# Designing a minibinder for a cyclic nucleotide-binding domain

The surface this binder covers belongs to a cyclic nucleotide-binding domain-containing protein from Myxococcota. It spans a helical face rich in leucine, isoleucine and methionine, a neighboring patch of strands, and loops carrying acidic side chains.

Target: MISTVERVLFLKGVDFFTEIPSELLVSVARLAVEERFDTGAVVLREGDEGDCLYLVVEGRVAVVFEGREVAHLGPKECIGEMSLLDAEPRSATVVASDPTLCLRVDREPFHDLLAEHPELARGLISVLSRRLRTMLRDQRQTLV

The starting binder has 74 residues in two helices: SEEELEEIIETAEILARAWRAAIVELIRQFRRSGGGEDDDKREYRIRRYVRWLAGLQELLERLRRRKRRLRRRR

Backbone model:
């Protein structure tokens, strides 16, 4: 079982949480639930209701889209993070490639934090702003 | 505070517009490119970005609701 301190240190290394104030990361760490997946287990299935995200602590997962593996995710990478914000169906299937340990953060407890702490919203907006700038930079490099 | 919330909302609105414009350009680039396994990876990447925009729009709706509630409690 991963301690709250270890979870906070882990969360600080996850891109989606990098702009979240440390005191709020403690709250996120307390919400998190450990979940293990054997090799071949479906972590989430395309079309299902999205009600949580998963953070890979150990192991590796494959993202399957249109019958093909389109991405692989390992430690400190996040699966389905936008399901914390909206109720849209899962957009791809994710399968454990190795024995995998995840931290799960459920949408409802996260929404309670968001309602009480506008700073959380500012942090998420900052992360999305950085992701946009990265995307635009990559596009320009392709054109040059 | 209500002023702080308004600033957060304005920032998110600007970001959402910029994000939408970037996605439109990515879709244009995808349509110019052809075939194969790279198409599935590119399509999945575009879907991720569209999903991130949807999440930002939902966050905006929540912030706007919170702002309306603060005004009524006055």
């Amino acid at each position: 079982m991963i301690s709250t301190v270890e979870r906070v240190l882990f969360l600080k290394g996850v891109d989606f949480f990098t702009e979240i104030p440390s005191e709020l990361l403690v709250s996120v760490a307390r919400l998190a639930v450990e979940e293990r997946f054997d090799t071949g287990a479906v972590v989430l299935r395309e079309g299902d209701e999205g009600d949580c995200l998963y953070l890979v602590v150990e192991g590796r997962v494959a993202v399957v889209f249109e019958g093909r593996e389109v991405a692989h995710l390992g430690p400190k990478e996040c699966i389905g993070e936008m399901s914390l914000l909206d109720a849209e169906p899962r957009s791809a299937t994710v399968v454990a490639s190795d024995p995998t340990l995840c931290l799960r953060v459920d949408r409802e407890p996260f929404h309670d934090l968001l309602a009480e702490h506008p700073e959380l919203a500012r942090g998420l907006i900052s992360v999305l702003s950085r992701r946009l700038r990265t995307m635009l930079r990559d596009q320009r490099q392709t054109l040059v | 505070s209500e002023e702080e919330l308004e600033e957060i909302i304005e920032t998110a609105e600007i970001l959402a517009r910029a994000w939408r414009a970037a996605i439109v350009e990515l879709i244009r680039q995808f349509r110019r490119s052809g075939g194969g396994e790279d198409d599935d990876k590119r399509e999945y990447r575009i879907r991720r970005y569209v999903r991130w925009l949807a999440g930002l729009q939902e966050l905006l709706e929540r912030l706007r609701r919170r702002k309306r509630r603060l005004r009524r409690r006055r």

Each step mutates the binder and compares the variant with the parent, the best design so far. All structures and binding effects here are computed, and only experiments could confirm them.

1. Arginine goes in place of Glu4, lysine in place of Arg51 and glutamine in place of Arg62. The originals, in order, form a salt bridge with the target's Arg122, a polar network around its Asp86 and a hydrogen bond to its His111. The predicted result is a neutral change. Arg4 pairs with the target's Glu119, Lys51 keeps the Asp86 bridge and Gln62 still bonds to His111, so similar interactions may be standing in. The parent stays.

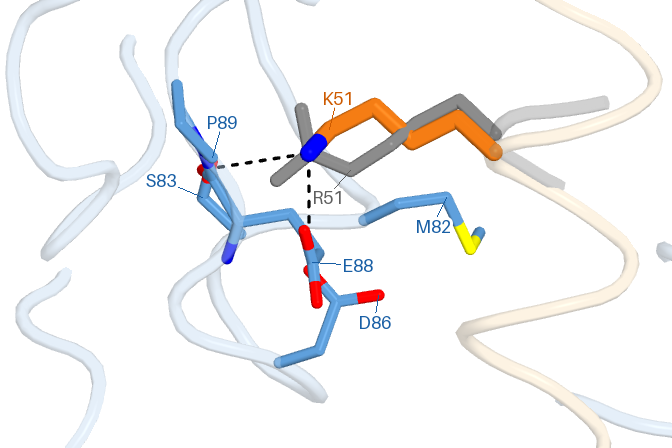
Lysine in place of Arg51 near the target's Met82, Ser83, Asp86, Glu88 and Pro89, with the old side chain gray, the new one orange and target residues blue. These views use one predicted model apiece and draw its polar contacts as dashes; the text goes by what most predictions agree on, which may be fewer bonds.

2. Methionine replaces Glu4, partner of the target's Arg122, and tyrosine replaces Ala54, which grazes its Asp86. Predicted affinity comes out even with the parent, which stays. Met4 rests against the target's Pro118 and Arg122, while Tyr54 gains little contact. The binder's Glu7 takes over the salt bridge, perhaps covering the loss.

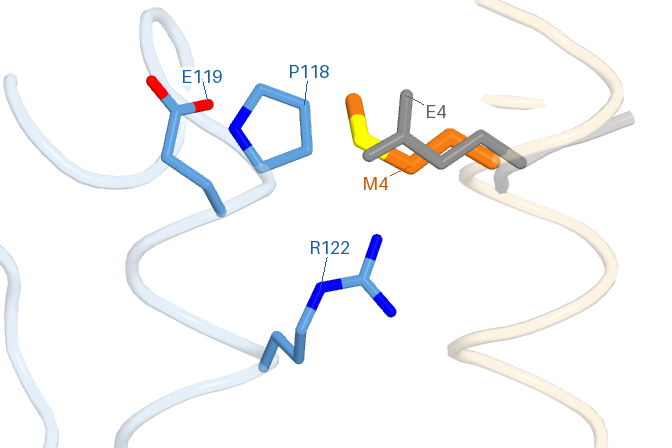
Methionine in place of Glu4, beside the target's Pro118, Glu119 and Arg122.

3. Phenylalanine replaces Lys41, which lies against the target's Val70, and tyrosine replaces Arg66, which touches its Pro118 and hydrogen-bonds to its Ala115 backbone. Modelled binding underperforms the parent, and both are dropped. The rings keep the nonpolar contacts, but the backbone bond disappears, a plausible cost.

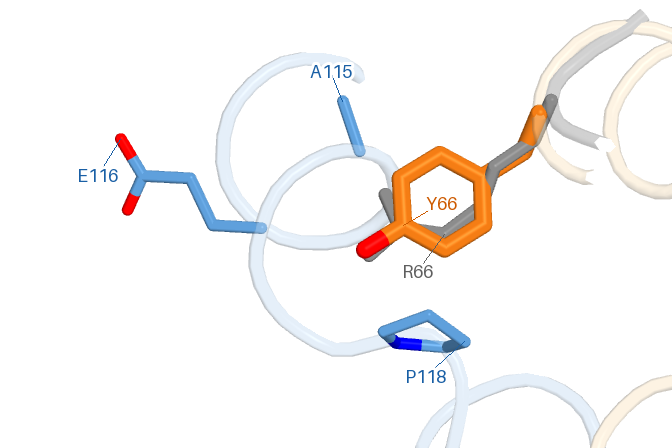
Tyrosine in place of Arg66, with the target's Ala115, Glu116 and Pro118.

4. Leucine goes in place of Ala12, which sits against the target's Ile125, and phenylalanine in place of Tyr49, a neighbor of its Met135. The variant is predicted to perform far worse and is discarded. No reliable bound arrangement emerges. Leucine may crowd a tight spot, though the missing tyrosine hydroxyl could also matter.

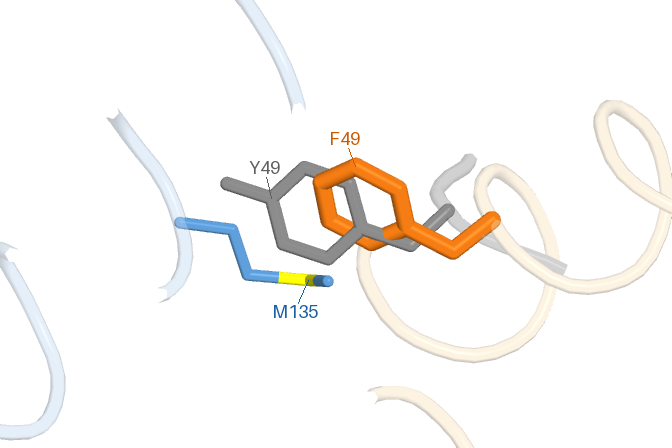
Phenylalanine in place of Tyr49, near the target's Met135.

5. Valine replaces both Gln29, which brushes the target's Gln139 and Leu143, and Tyr44, which covers its Val63, Phe65, Val70 and Ala92. Owing to the pair, the modelled complex weakens sharply, and the parent stays. The binder's placement becomes uncertain. Valine is probably too short to cover that nonpolar patch, although neither mutation is tested alone.

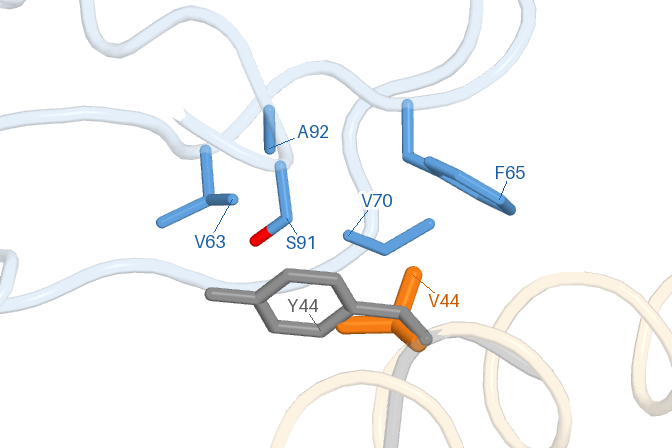
Valine in place of Tyr44, overlaid on the parent's pose, with the target's Val63, Phe65, Val70, Ser91 and Ala92.

6. Leucine replaces Glu37, only lightly in touch with the target's Arg68, and lysine replaces Arg66, which meets its Ala115 and Pro118. The binder's predicted hold is unchanged, so neither is kept. Leu37 finds no lasting partner, while Lys66 preserves both of arginine's contacts, probably because it too is long and can donate a hydrogen bond.

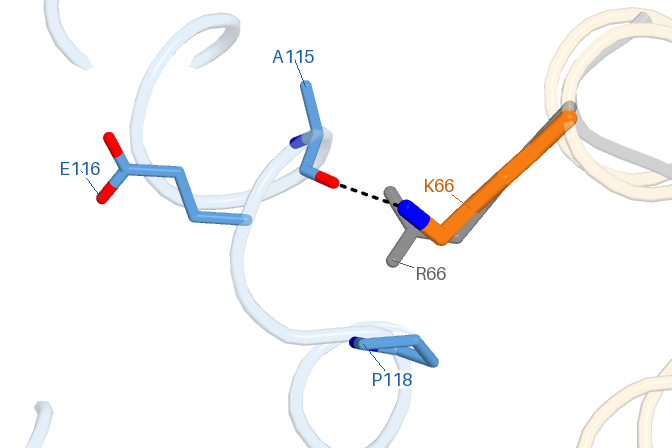
Lysine in place of Arg66, beside the target's Ala115, Glu116 and Pro118.

7. Asparagine goes in place of Ser1, which has no consistent target contact, and arginine in place of Ala54, at the fringe of the target's Asp86. The prediction is an improvement, and this variant becomes the parent. Asn1 stays free, and Arg54 only skims the target's Asp86 and Glu88. Positive charge may suit this acidic loop, where tyrosine brought no evident gain, but such slight contacts leave the cause open.

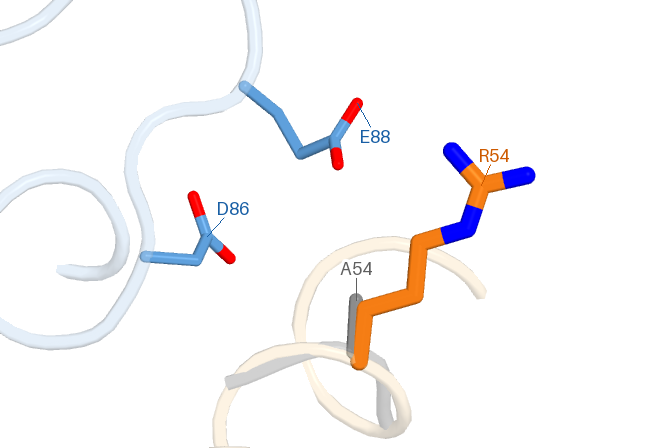
Arginine in place of Ala54, near the target's Asp86 and Glu88.

8. Alanine replaces Leu26, which leans on the target's Gln139, and serine replaces Asp40, salt-bridged to its Arg68. Computed affinity comes out ahead, and both mutations carry forward. Ala26 just reaches the target's Met135 and Gln139, and Ser40 touches Arg68 without the charge pairing. The contacts do not explain the gain, though smaller residues might let the helices settle better.

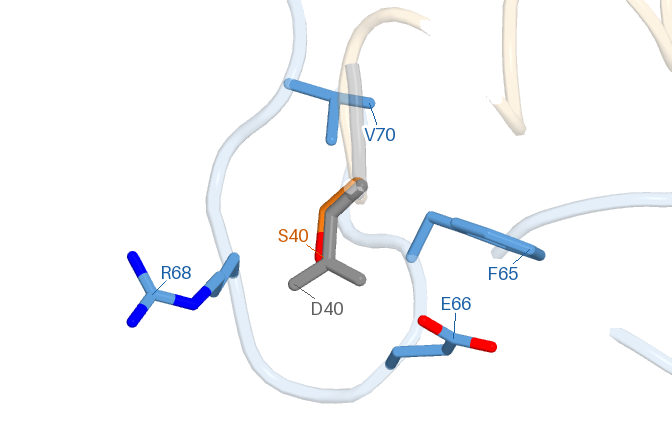
Serine in place of Asp40, with the target's Phe65, Glu66, Arg68 and Val70.

9. Methionine replaces Ala12, against the target's Ile125, and lysine replaces Ala22, which touches its Met135 and makes a backbone hydrogen bond with its Gln139. Predicted binding falls far short of the parent, which stays. Met12 still meets Ile125 and Lys22 shifts to the target's Leu136, but the binder's Leu15 loses the target's Ile125, Leu128 and Leu132. Added bulk probably levers the first helix away, consistent with step 4.

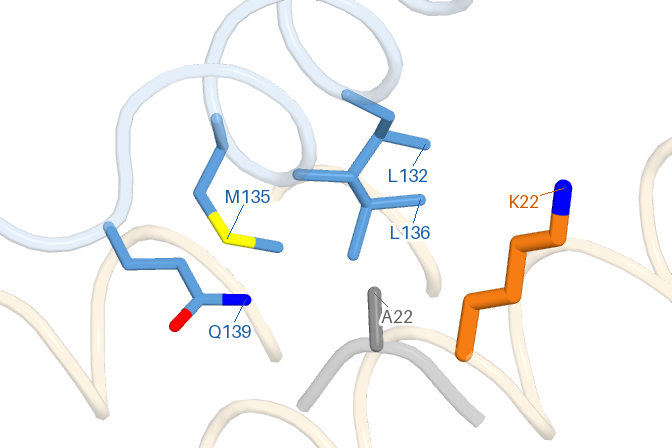
Lysine in place of Ala22, among the target's Leu132, Met135, Leu136 and Gln139.

10. Glycine goes in place of Ala18, which grazes the target's Leu132, and glutamine in place of Arg20, which has no regular partner on the target. The variant is expected to perform on par with the parent and is set aside. Contacts hardly change, suggesting both positions are peripheral.

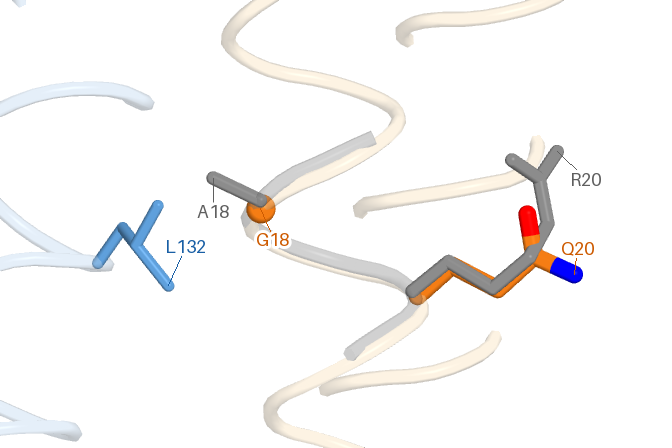
Glycine in place of Ala18 and glutamine in place of Arg20, with the target's Leu132.

11. Glutamine replaces Trp52, alanine replaces Glu58 and isoleucine replaces Leu59. On the target, Trp52 touches Met82, Leu128 and Arg131; Glu58 touches Leu85; and Leu59 touches Leu114, Ala121 and Ile125. The modelled complex strengthens, giving a new parent. Gln52 keeps Leu128 and hydrogen-bonds to Arg131, Ala58 keeps Leu85, and Ile59 trades Leu114 for Leu85 and Leu124. The new bond, a snugger nonpolar fit and one less acid near the acidic loop could each contribute.

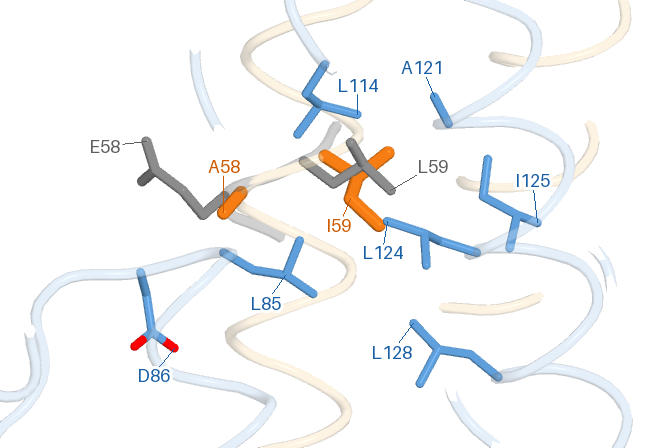
Isoleucine in place of Leu59 and alanine in place of Glu58, with the target's Leu85, Asp86, Leu114, Ala121, Leu124, Ile125 and Leu128.

12. Tryptophan goes in place of Tyr44, on the target's strand patch, and lysine in place of Gln52, hydrogen-bonded to its Arg131. The predicted hold loosens greatly, and both are rejected. Trp44 retains the patch and adds the target's Ser91, while Lys52 loses the hydrogen bond and puts positive charge beside Arg131. Repulsion is a likely cause, but the larger ring may also fit poorly.

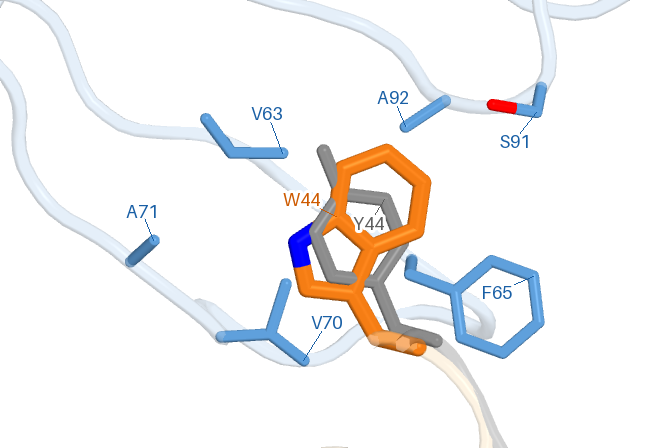
Tryptophan in place of Tyr44, over the target's Val63, Phe65, Val70, Ala71, Ser91 and Ala92.

13. Histidine replaces Ile8, phenylalanine replaces Trp19 and isoleucine replaces Tyr49. On the target, Ile8 touches Arg122, Tyr49 touches Met135, and Trp19 lies along Arg131, Leu132 and Met135 while hydrogen-bonding to the Leu128 backbone. The prediction is a setback, so the parent stays. All three replacements still make contact, but Phe19 lacks the ring NH for that bond, and Gln52 loses its bond to Arg131. Either loss may count.

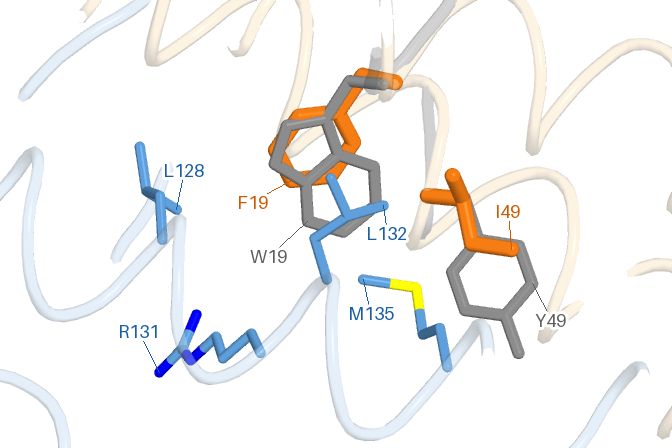
Phenylalanine in place of Trp19 and isoleucine in place of Tyr49, with the target's Leu128, Arg131, Leu132 and Met135.

14. Alanine replaces Glu43, next to the target's Phe65 and Glu66; phenylalanine replaces Tyr44, on the strand patch; and glutamate replaces Arg51, which engages the loop around the target's Asp86. Computed affinity comes out even, and none is kept. Phe44 covers the same patch, suggesting the ring matters more than the hydroxyl. Glu51 retains only the target's Met82 and Ser91, a loss perhaps offset as Ala43 removes a negative charge near Glu66.

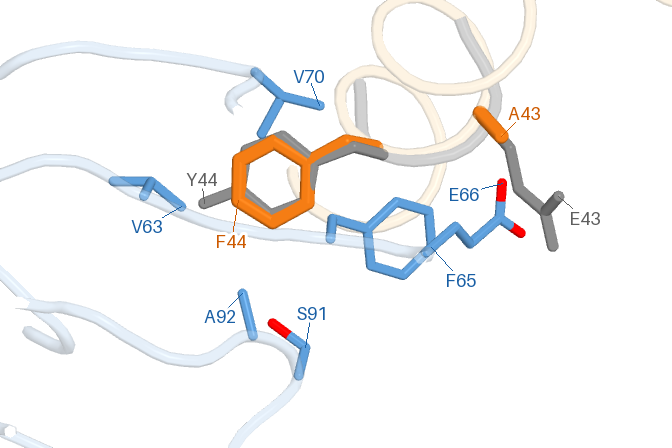
Phenylalanine in place of Tyr44 and alanine in place of Glu43, with the target's Val63, Phe65, Glu66, Val70, Ser91 and Ala92.

15. Aspartate goes in place of Arg51, salt-bridged to the target's Asp86, and alanine in place of Arg73, which has no stable target contact. Predicted binding parallels the parent, which stays. Asp51 keeps the target's Met82 and a hydrogen bond to its Ser91. With both acids tolerated here, arginine's elaborate network seems to contribute less than its appearance suggests.

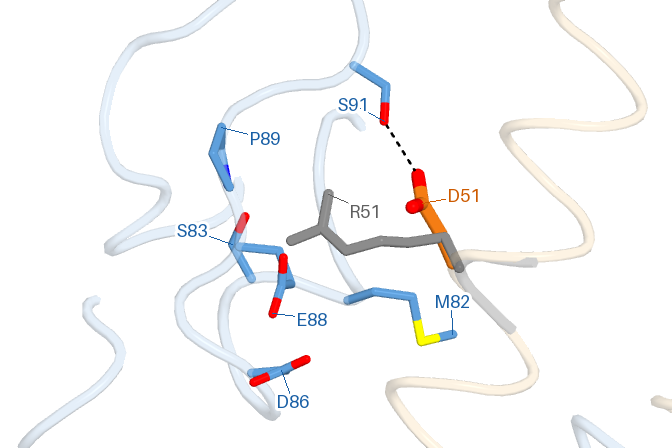
Aspartate in place of Arg51, with the target's Met82, Ser83, Asp86, Glu88, Pro89 and Ser91.

16. Serine replaces Ala26, which skims the target's Met135 and Gln139, and glutamine replaces Arg48, close to its similarly charged Arg131. The variant is predicted to perform about as well as the parent and is not adopted. Ser26 hydrogen-bonds to Gln139 and Gln48 to the target's Ser91, but these bonds may merely replace ones made to water.

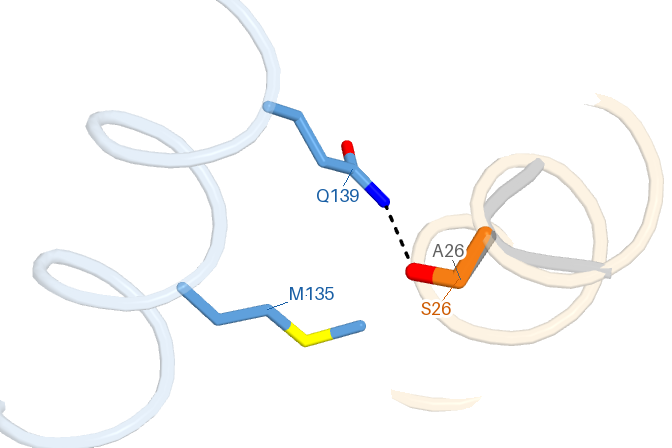
Serine in place of Ala26, beside the target's Met135 and Gln139.

17. Methionine replaces Leu56, against the target's Leu128, and glutamine replaces Arg66, which meets its Ala115 backbone and Pro118. The modelled complex weakens, and the parent stays. Met56 adds the target's Ile125, while Gln66 bonds to its Leu114 and Ala115 backbones but leaves Pro118. The binder's Arg54 also loses a salt bridge it makes in the parent with the target's Glu88. These losses may outweigh the additions.

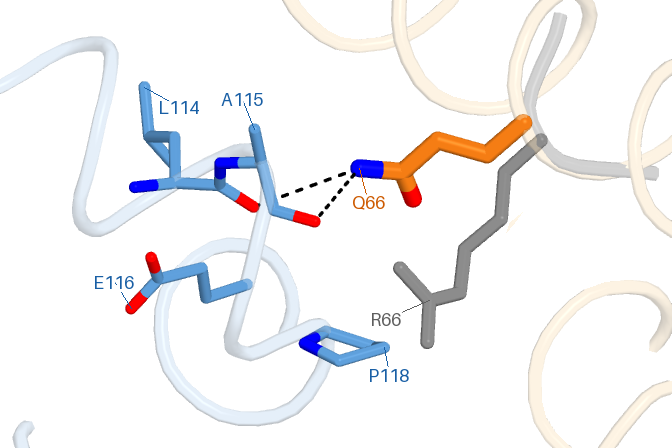
Glutamine in place of Arg66, with the target's Leu114, Ala115, Glu116 and Pro118.

The best design is the one from step 11, carrying Asn1, Ala26, Ser40, Gln52, Arg54, Ala58 and Ile59. It is predicted to bind far better than the starting design, with a confidently modelled interface.

Final sequence: NEEELEEIIETAEILARAWRAAIVEAIRQFRRSGGGEDDSKREYRIRRYVRQLRGLQAILERLRRRKRRLRRRR

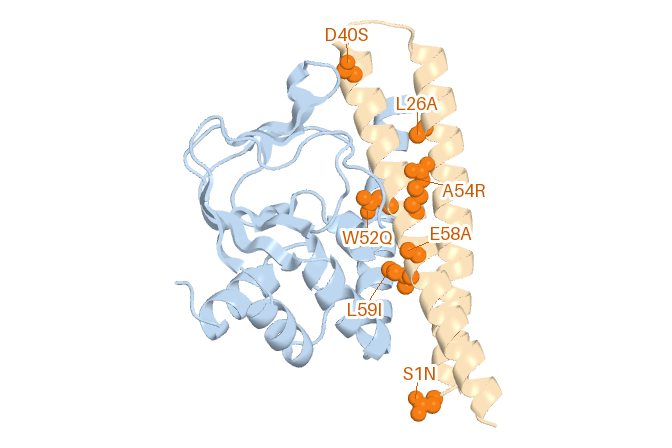
The whole final complex, with the target pale blue, the binder pale orange and side chains that differ from the start as orange spheres.

What does this target want? Because mutations come in groups, each preference is an inference. The predictions favor close nonpolar contact along the target's helical face from Ala121 to Met135, supplied by the binder's Leu15, Trp19, Tyr49, Leu56 and Ile59, with small alanines at 12 and 22. Over the target's strands, they favor tyrosine or phenylalanine at binder position 44.

Around that core, the predictions favor a neutral hydrogen-bonding side chain at binder position 52, facing the target's Arg131, and arginine at 54, beside the acidic loop. Arginine or lysine at 66 can reach both the target's Ala115 backbone and Pro118. Small residues suit 26, 40 and 58, and position 51 is forgiving. They argue against bulk at 12 or 22, a much smaller or larger side chain at 44, positive charge at 52, and giving up the backbone hydrogen bond made by Trp19.